# Editing a minibinder against THEM6

A lone tryptophan sat at one end of the binding site on the target, protein THEM6 from Pteriomorphia. From there the site ran along a helical surface mixing phenylalanines with charged residues, then onto neighboring strands and loops.

Target sequence: MLTKSTSLFEESIFYGICFTTDLDFMIHMNNARYLRDCDFARFKFWIESKAWQMGQKLGAKMSNAGNNIRYRRSLQLFDIYKIKTKLVYWDDRSFYLEQQFIRTRDDFVCAVNIVKQTMVGCSPALLIEKLSGEQSEPVLTEELKCLLQSWQLSSERLRQSS

Starting binder, 80 residues: GYSPEEIEEGAEILRLEVAVYRRNAQYIADLAKEAGVELPGYDGDYDAMSDEEVLERFMAHFGYDPIPEEVVEEYLKRNQ

Modelled complex:
């Protein structure tokens, strides 16, 4: 059993195992399986950090507003992997989590997902203050800055086309 | 089509996928219950669900890879 995270700023670990077949439909671990496991791992993270409980108390709702997943190597039949989930950024409306799929036999990072989860009913900063009693400032890497700008530009373009 | 051996392999792998999905979903449902939170989609008892119902939820969670009907049929037959 993985240790429960007691803070938004600690990593959460969720284990999985890869199944494949010689049949066309399951030759590789498919994209939907990665995203399903990411959902389980995020629920574990939010509940263990007490952030879900605090959000519920405050009347807040959270929804998945985007994924950016990159595949670096295929997992093979019976590979054991862990999904490390951590909070990497927040803004006025959303949390941003990084989820790494790490193959346990050699610690290779096989896939990485960046998830945007948008809050309604409460700001991320308020939630963090209620949980930690302290204000932390997020670190915005150049990589994440570029991704967020890309999402912003896409949203603006799609809004204008309506 | 698929050979009988390929169908059996597919059904066994599907059994493993459904079993892991059930365990993971039940684990999250148990965490939510212990924490006193309501989590949509995790208010059921996955351990008590039929294999067919769990398979339906597995296939609907973030969409599908098309699974051949003969593999699904073999899976359901073997788990009666």
């Amino acid at each position: 059993m993985l240790t429960k995270s007691t803070s938004l700023f600690e990593e959460s670990i969720f284990y999985g195992i890869c199944f494949t077949t010689d049949l066309d439909f399951m030759i590789h671990m498919n994209n939907a399986r990665y995203l399903r496991d990411c959902d389980f791992a995020r629920f574990k993270f939010w509940i263990e950090s007490k952030a879900w409980q605090m959000g519920q108390k405050l009347g807040a709702k959270m929804s998945n507003a985007g994924n950016n997943i990159r595949y670096r190597r295929s997992l093979q039949l019976f590979d054991i992997y862990k999904i490390k989930t951590k909070l990497v950024y927040w803004d006025d409306r959303s949390f941003y989590l990084e989820q790494q799929f790490i193959r346990t036999r050699d610690d290779f990072v096989c896939a990485v997902n960046i998830v945007k989860q948008t809050m309604v009913g409460c700001s991320p900063a308020l939630l963090i203050e209620k949980l930690s009693g302290e204000q932390s400032e997020p670190v915005l890497t150049e990589e994440l800055k570029c991704l967020l700008q890309s999402w912003q530009l896409s949203s603006e373009r799609l809004r204008q086309s309506s | 089509g698929y050979s009988p051996e390929e169908i059996e392999e597919g059904a066994e792998i599907l059994r493993l996928e459904v079993a892991v999905y059930r365990r993971n979903a039940q684990y999250i449902a148990d965490l939510a219950k212990e924490a006193g939170v309501e989590l949509p989609g995790y208010d059921g008892d996955y351990d008590a669900m039929s294999d067919e119902e769990v398979l339906e939820r597995f296939m609907a969670h973030f969409g599908y890879d098309p699974i051949p009907e003969e593999v699904v049929e073999e899976y359901l037959k073997r788990n009666q």

All structures here were modeled, and the effects on binding are estimates that no experiment has tested. Each mutant was built from and compared with the parent, meaning the best design up to that point. Edits always refer to the binder.

## V37->R/E38->N/L39->F

The mutant V37->R/E38->N/L39->F was predicted to destabilize the complex severely. In the parent's loop, V37 lay against target W52, Q53 and Q56, the E38 backbone hydrogen-bonded to target Q56, and L39 nestled among target F43, I47 and W52. The mutant could not be placed reliably. Added charge and bulk may have suited this largely hydrophobic patch poorly.

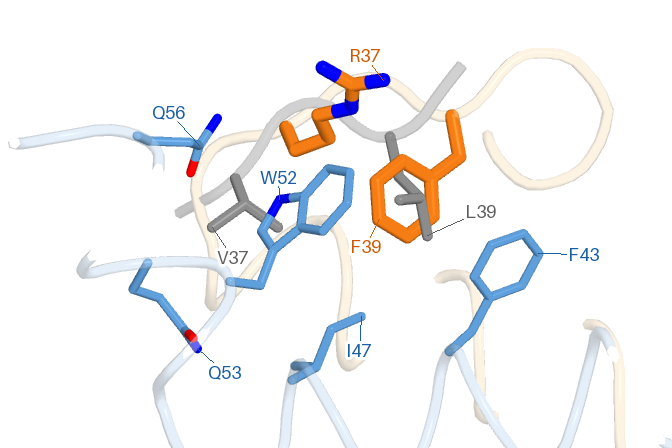
V37->R and L39->F, with old side chains in gray, new ones in orange, and target F43, I47, W52, Q53 and Q56 in blue. Throughout, dashed lines are the polar contacts of just the one model drawn; the text goes by what most predictions agree on, which may be fewer bonds.

## Y2->G/D65->K/P66->M

Strong destabilization was predicted for Y2->G/D65->K/P66->M. Binder Y2 had rested on target L23 and binder P66 had grazed target F25, and neither replacement kept a consistent contact. Position 65 had none before or after. Elsewhere, binder E38 lost its hydrogen bond, and binder H61 and F62 lost some packing, so the loop changes may have unsettled the wider fit.

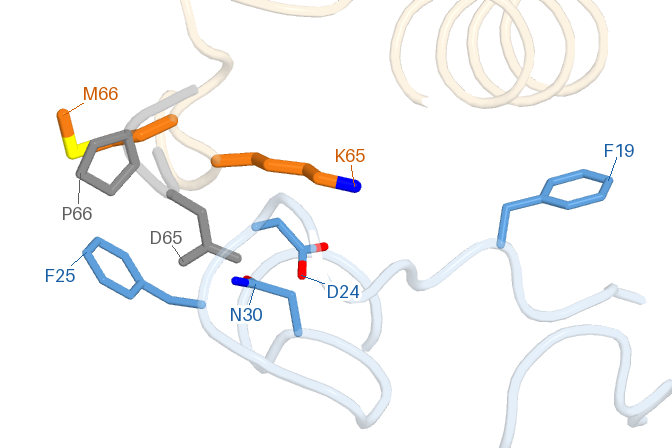
P66->M and D65->K with target F19, D24, F25 and N30.

## Y21->I/A32->W/F58->W

Together, Y21->I/A32->W/F58->W were predicted to destabilize the complex greatly. Binder Y21 had lain against target R36 and F40, binder F58 had also met R36, and binder A32 had just reached target I47. No dependable binding mode emerged, leaving both lost tyrosine packing and crowding by the tryptophans as possible causes.

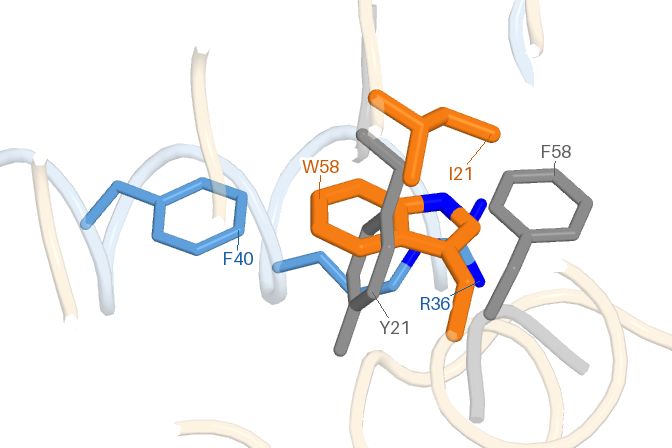
F58->W and Y21->I, overlaid on the parent's pose, with target R36 and F40.

## L31->Y

The single edit L31->Y brought a large predicted destabilization. Leucine had packed against target K44 and I47, whereas tyrosine met I47 and E48. Binder I28 also lost target K44, and farther away binder E6 left target L23 as binder L14 gained target T21. Leucine probably fitted beside the lysine's hydrocarbon stem better than a long, rigid ring did.

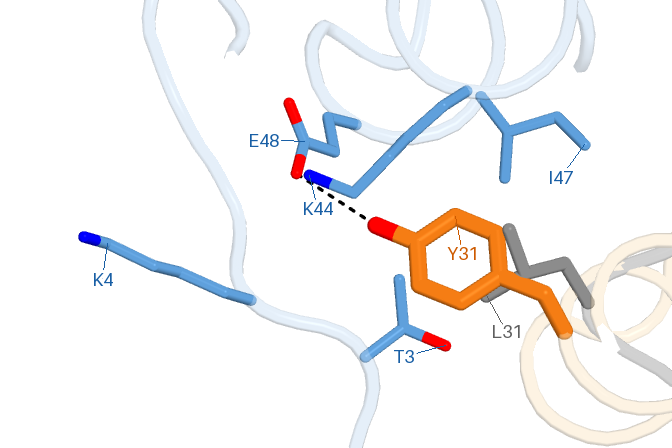
L31->Y with target residues including K44, I47 and E48.

## V37->N

On its own, V37->N was predicted to destabilize the complex sharply. Valine had contacted target W52, Q53 and Q56, and with asparagine the binder had no trustworthy placement. Since the two residues are similar in size, the likely problem was a polar amide where the target's tryptophan favored hydrocarbon.

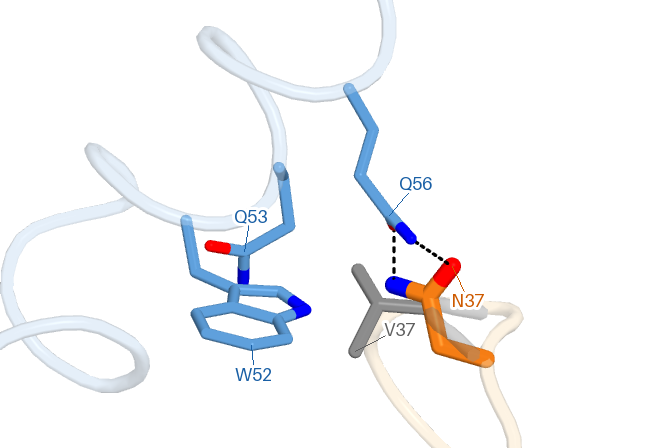
V37->N with target W52, Q53 and Q56.

## L39->F

L39->F was predicted to destabilize the complex, though less than the earlier triple edit containing it. The ring kept target F43 and W52 but gave up I47. The binder's E38 backbone gained a hydrogen bond to target W52, while binder I28 lost target K44. This suggested that the loop had to adjust around a side chain too broad for the spot.

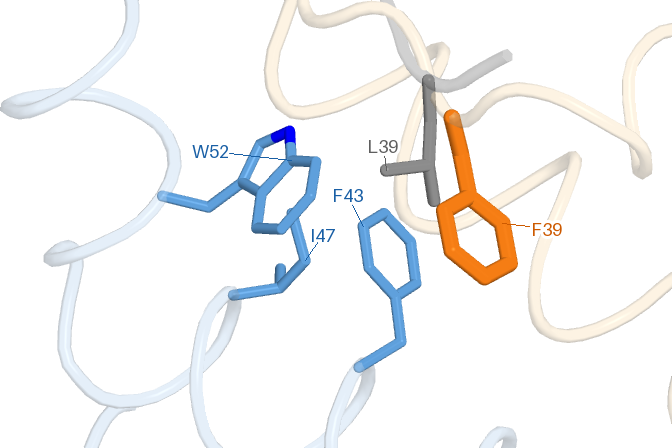
L39->F with target F43, I47 and W52.

## V20->A/F62->M/P66->A

The mutant V20->A/F62->M/P66->A was predicted to stabilize the complex and became the parent. Binder F62 had contacted target L35, R36 and D39, while methionine lay against M29, A32 and R36. Binder A20 only brushed target F19, where valine had packed, and position 66 stayed marginal near target F25. Binder Y27 gained target F14, and binder F58 lost target R36.

A flexible methionine may have followed the target helix better than a ring, but no edit could be credited separately.

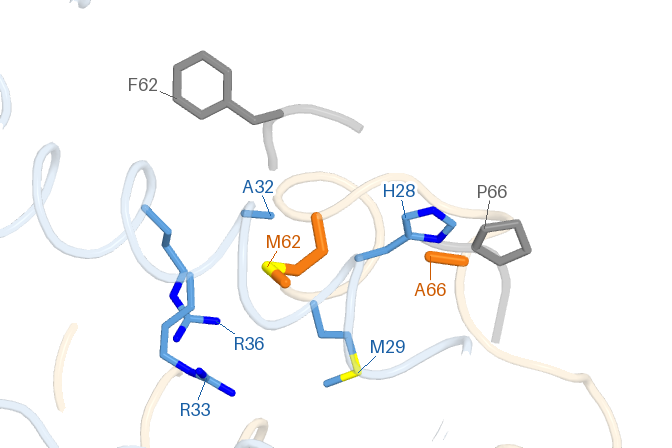
F62->M and P66->A, with the old binder overlaid on the new pose, beside target H28, M29, A32, R33 and R36.

## G10->A/L16->M/A25->L

Stabilization was predicted for G10->A/L16->M/A25->L, and all three edits were carried forward. Glancing contacts became real packing for binder A10 against target F25 and for binder L25 against target F40. Binder M16 kept leucine's partners, target F19 and F78. Among other shifts, binder I13 gained target L77 and binder I28 lost target K44.

Filling gaps along the first helix plausibly helped, as may alanine's greater helix propensity compared with glycine, although the contributions were not separated.

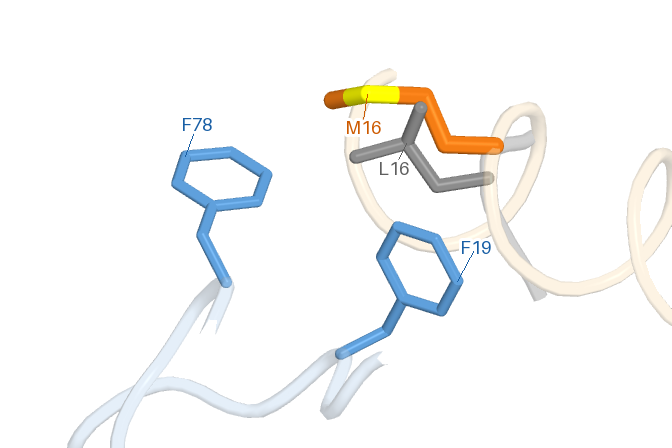
L16->M with target F19 and F78.

## F58->M

F58->M was predicted to stabilize the complex, making this mutant the new parent. The local contacts did not explain why: phenylalanine had been packing against target M29, and methionine merely skimmed target R36. Elsewhere, binder L14 and V71 gained target T21, and binder A10 moved from target F25 to L23, while binder Y2 and E6 lost contacts. The more pliable side chain may have let the binder settle differently against that target loop.

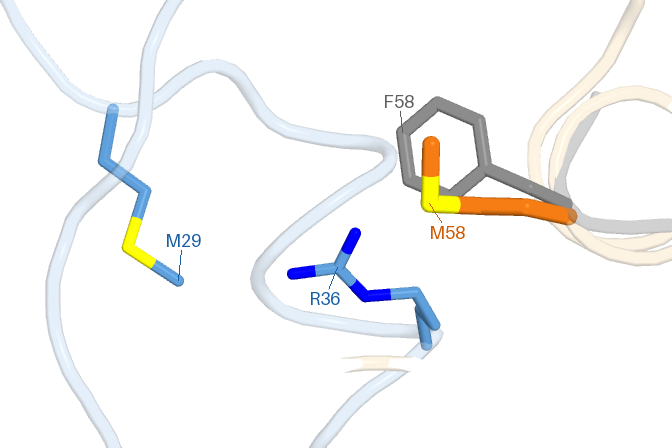
F58->M with target M29 and R36.

## Y21->I

Made alone, Y21->I was predicted to destabilize the complex heavily. Tyrosine had spanned target R36 and F40, but isoleucine held no lasting contact. The binder shifted, and its A10, L14 and E17 lost their packing with target L23, T21 and F19, respectively. A short, branched residue apparently lacked the reach and flat face that suit arginine and phenylalanine neighbors.

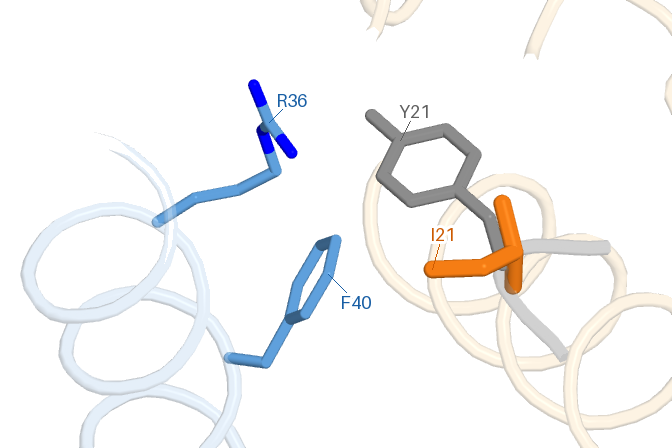
Y21->I with target R36 and F40.

## E17->G/N24->T/Y27->H

The prediction for E17->G/N24->T/Y27->H was a greatly destabilized complex. Binder E17 had formed salt bridges with target R33 and R36, binder N24 had touched target F14 and F40, and binder Y27 had packed against target F14 and K44, hydrogen-bonding to the latter. The mutant had no credible docked arrangement. Losing the charge pairing and putting glycine in a helix were reasonable suspects, though the other edits could have contributed.

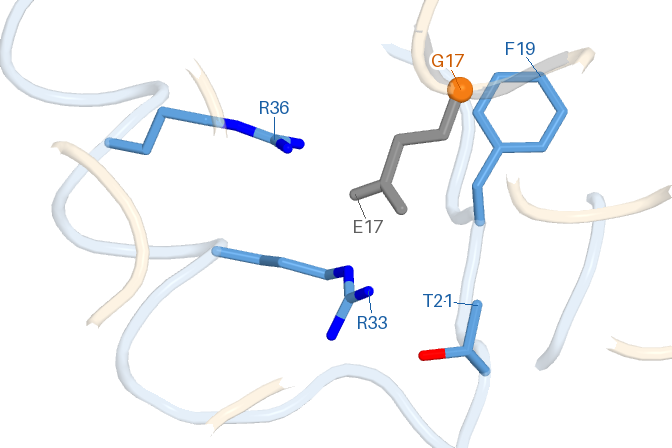
E17->G, overlaid on the parent's pose, with target F19, T21, R33 and R36.

## E17->W/N24->W/A32->V

With E17->W/N24->W/A32->V, the complex was predicted to be severely destabilized. The binder's position was too uncertain to assign new contacts. Tryptophan could not replace the glutamate's salt bridges to target R33 and R36, and the larger residues at binder positions 24 and 32 may have crowded target F14, F40 or I47.

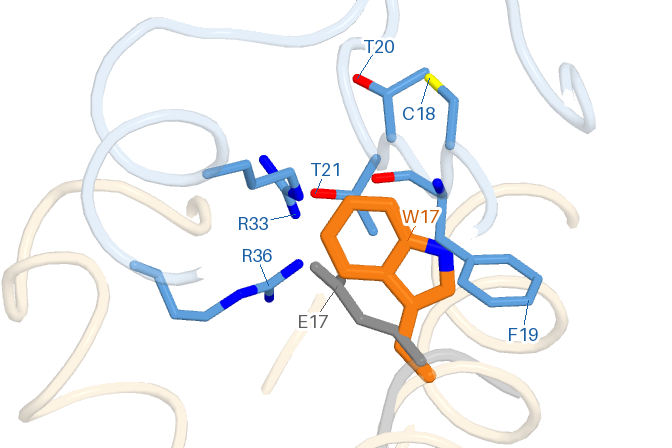
E17->W, overlaid on the parent's pose, with target residues including F19, T21, R33 and R36.

## Y2->F/E6->D/E38->R

Y2->F/E6->D/E38->R left predicted stability essentially unchanged, and the parent was kept. Binder F2 rested on target L23 as tyrosine had, and binder D6 stayed at the fringe of that leucine. Despite the charge reversal, binder R38 retained the hydrogen bond to target Q56, presumably because that bond used the binder's backbone.

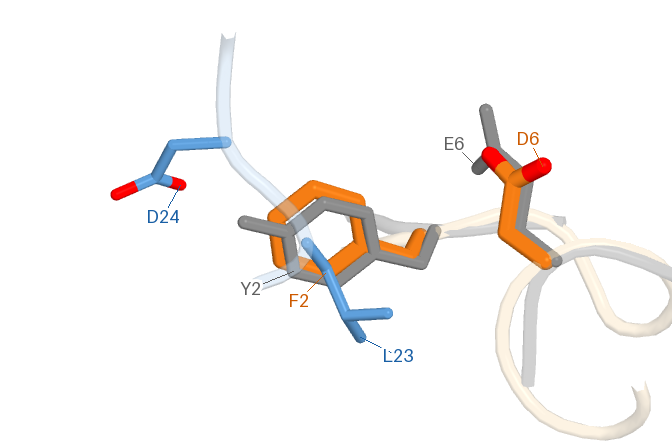
Y2->F and E6->D with target L23 and D24.

## Y21->F/A32->Y/V37->T

The combination Y21->F/A32->Y/V37->T was predicted to destabilize the complex strongly. It removed a hydroxyl from the ring beside target R36 and F40, added bulk near target I47, and put a polar group by target W52. No reliable bound structure resulted, so whether phenylalanine alone could serve at binder position 21 remained open.

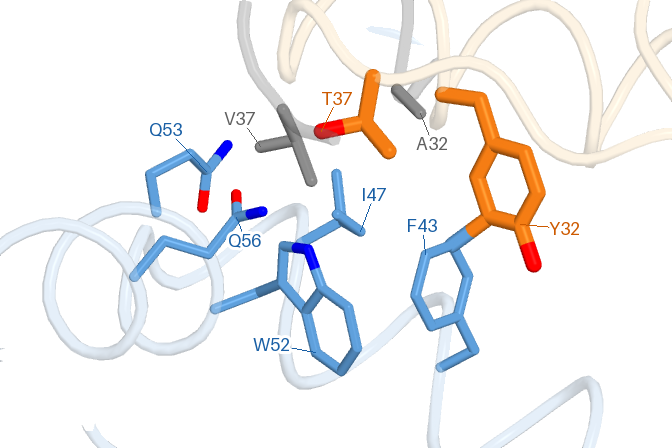
V37->T and A32->Y with target F43, I47, W52, Q53 and Q56.

## M62->Q

A large predicted destabilization followed M62->Q. Methionine had packed against target A32, R33 and R36, whereas glutamine made only faint contact with A32, R36 and D39. Binder Y27 lost its hydrogen bond to target K44, although binder H61 gained target F40. Glutamine is about as long as methionine, so hydrophobic character seemed to be what this position needed.

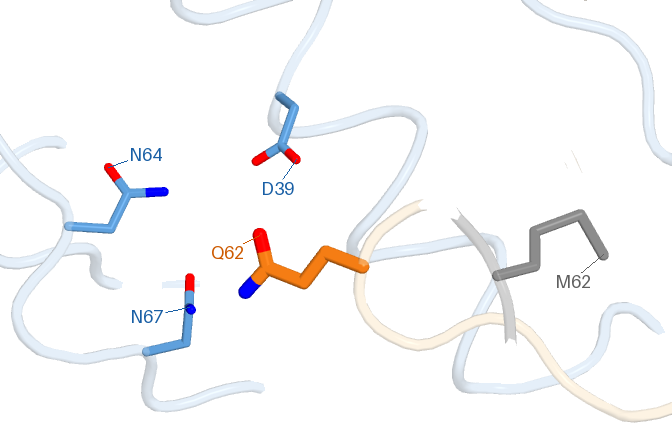
M62->Q, with the old binder overlaid on the new pose, alongside target D39, N64 and N67.

## The resulting design

The best design came from the F58->M mutant and carried G10->A/L16->M/V20->A/A25->L/F58->M/F62->M/P66->A. Relative to the start, these edits were predicted to stabilize the complex greatly, and the interface was modeled with confidence.

Final sequence: GYSPEEIEEAAEILRMEVAAYRRNLQYIADLAKEAGVELPGYDGDYDAMSDEEVLERMMAHMGYDAIPEEVVEEYLKRNQ

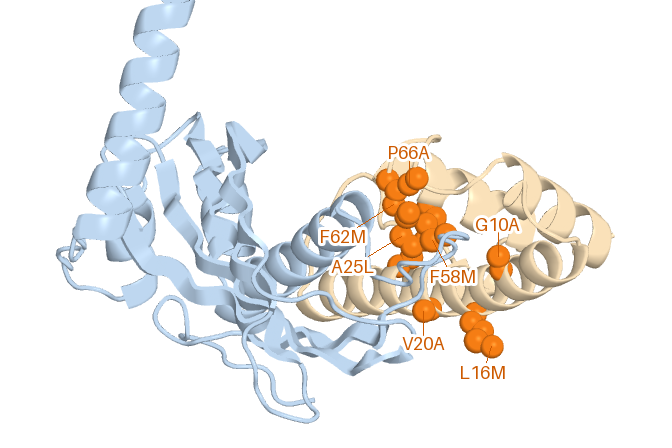
The whole final complex, with the target in pale blue, the binder in pale orange and the side chains that differ from the start as orange spheres.

## What this target wants from a binder

The predictions favored an interface carried mainly by the binder's first helix. Its center had tyrosine at 21 against target R36 and F40, with aliphatic residues at 25, 28 and 31 along target F40, F43, K44 and I47. Binder E17 paired with target R33 and R36, and binder N24 and Y27 covered target F14, although these three were only edited in groups. Binder I13, M16 and A20 surrounded target F19.

Near target W52, the models preferred valine at binder position 37 and leucine at 39, while position 38 bonded through its backbone and accepted arginine. In the second helix they favored methionine at 58 and 62, with the latter lying against target A32, R33 and R36.

The predictions argued against polar amides at binder positions 37 and 62, aromatic rings at 31 and 39, and isoleucine at 21. Removing the acid at 17 or enlarging A32 also looked risky, though that evidence came only from combined edits.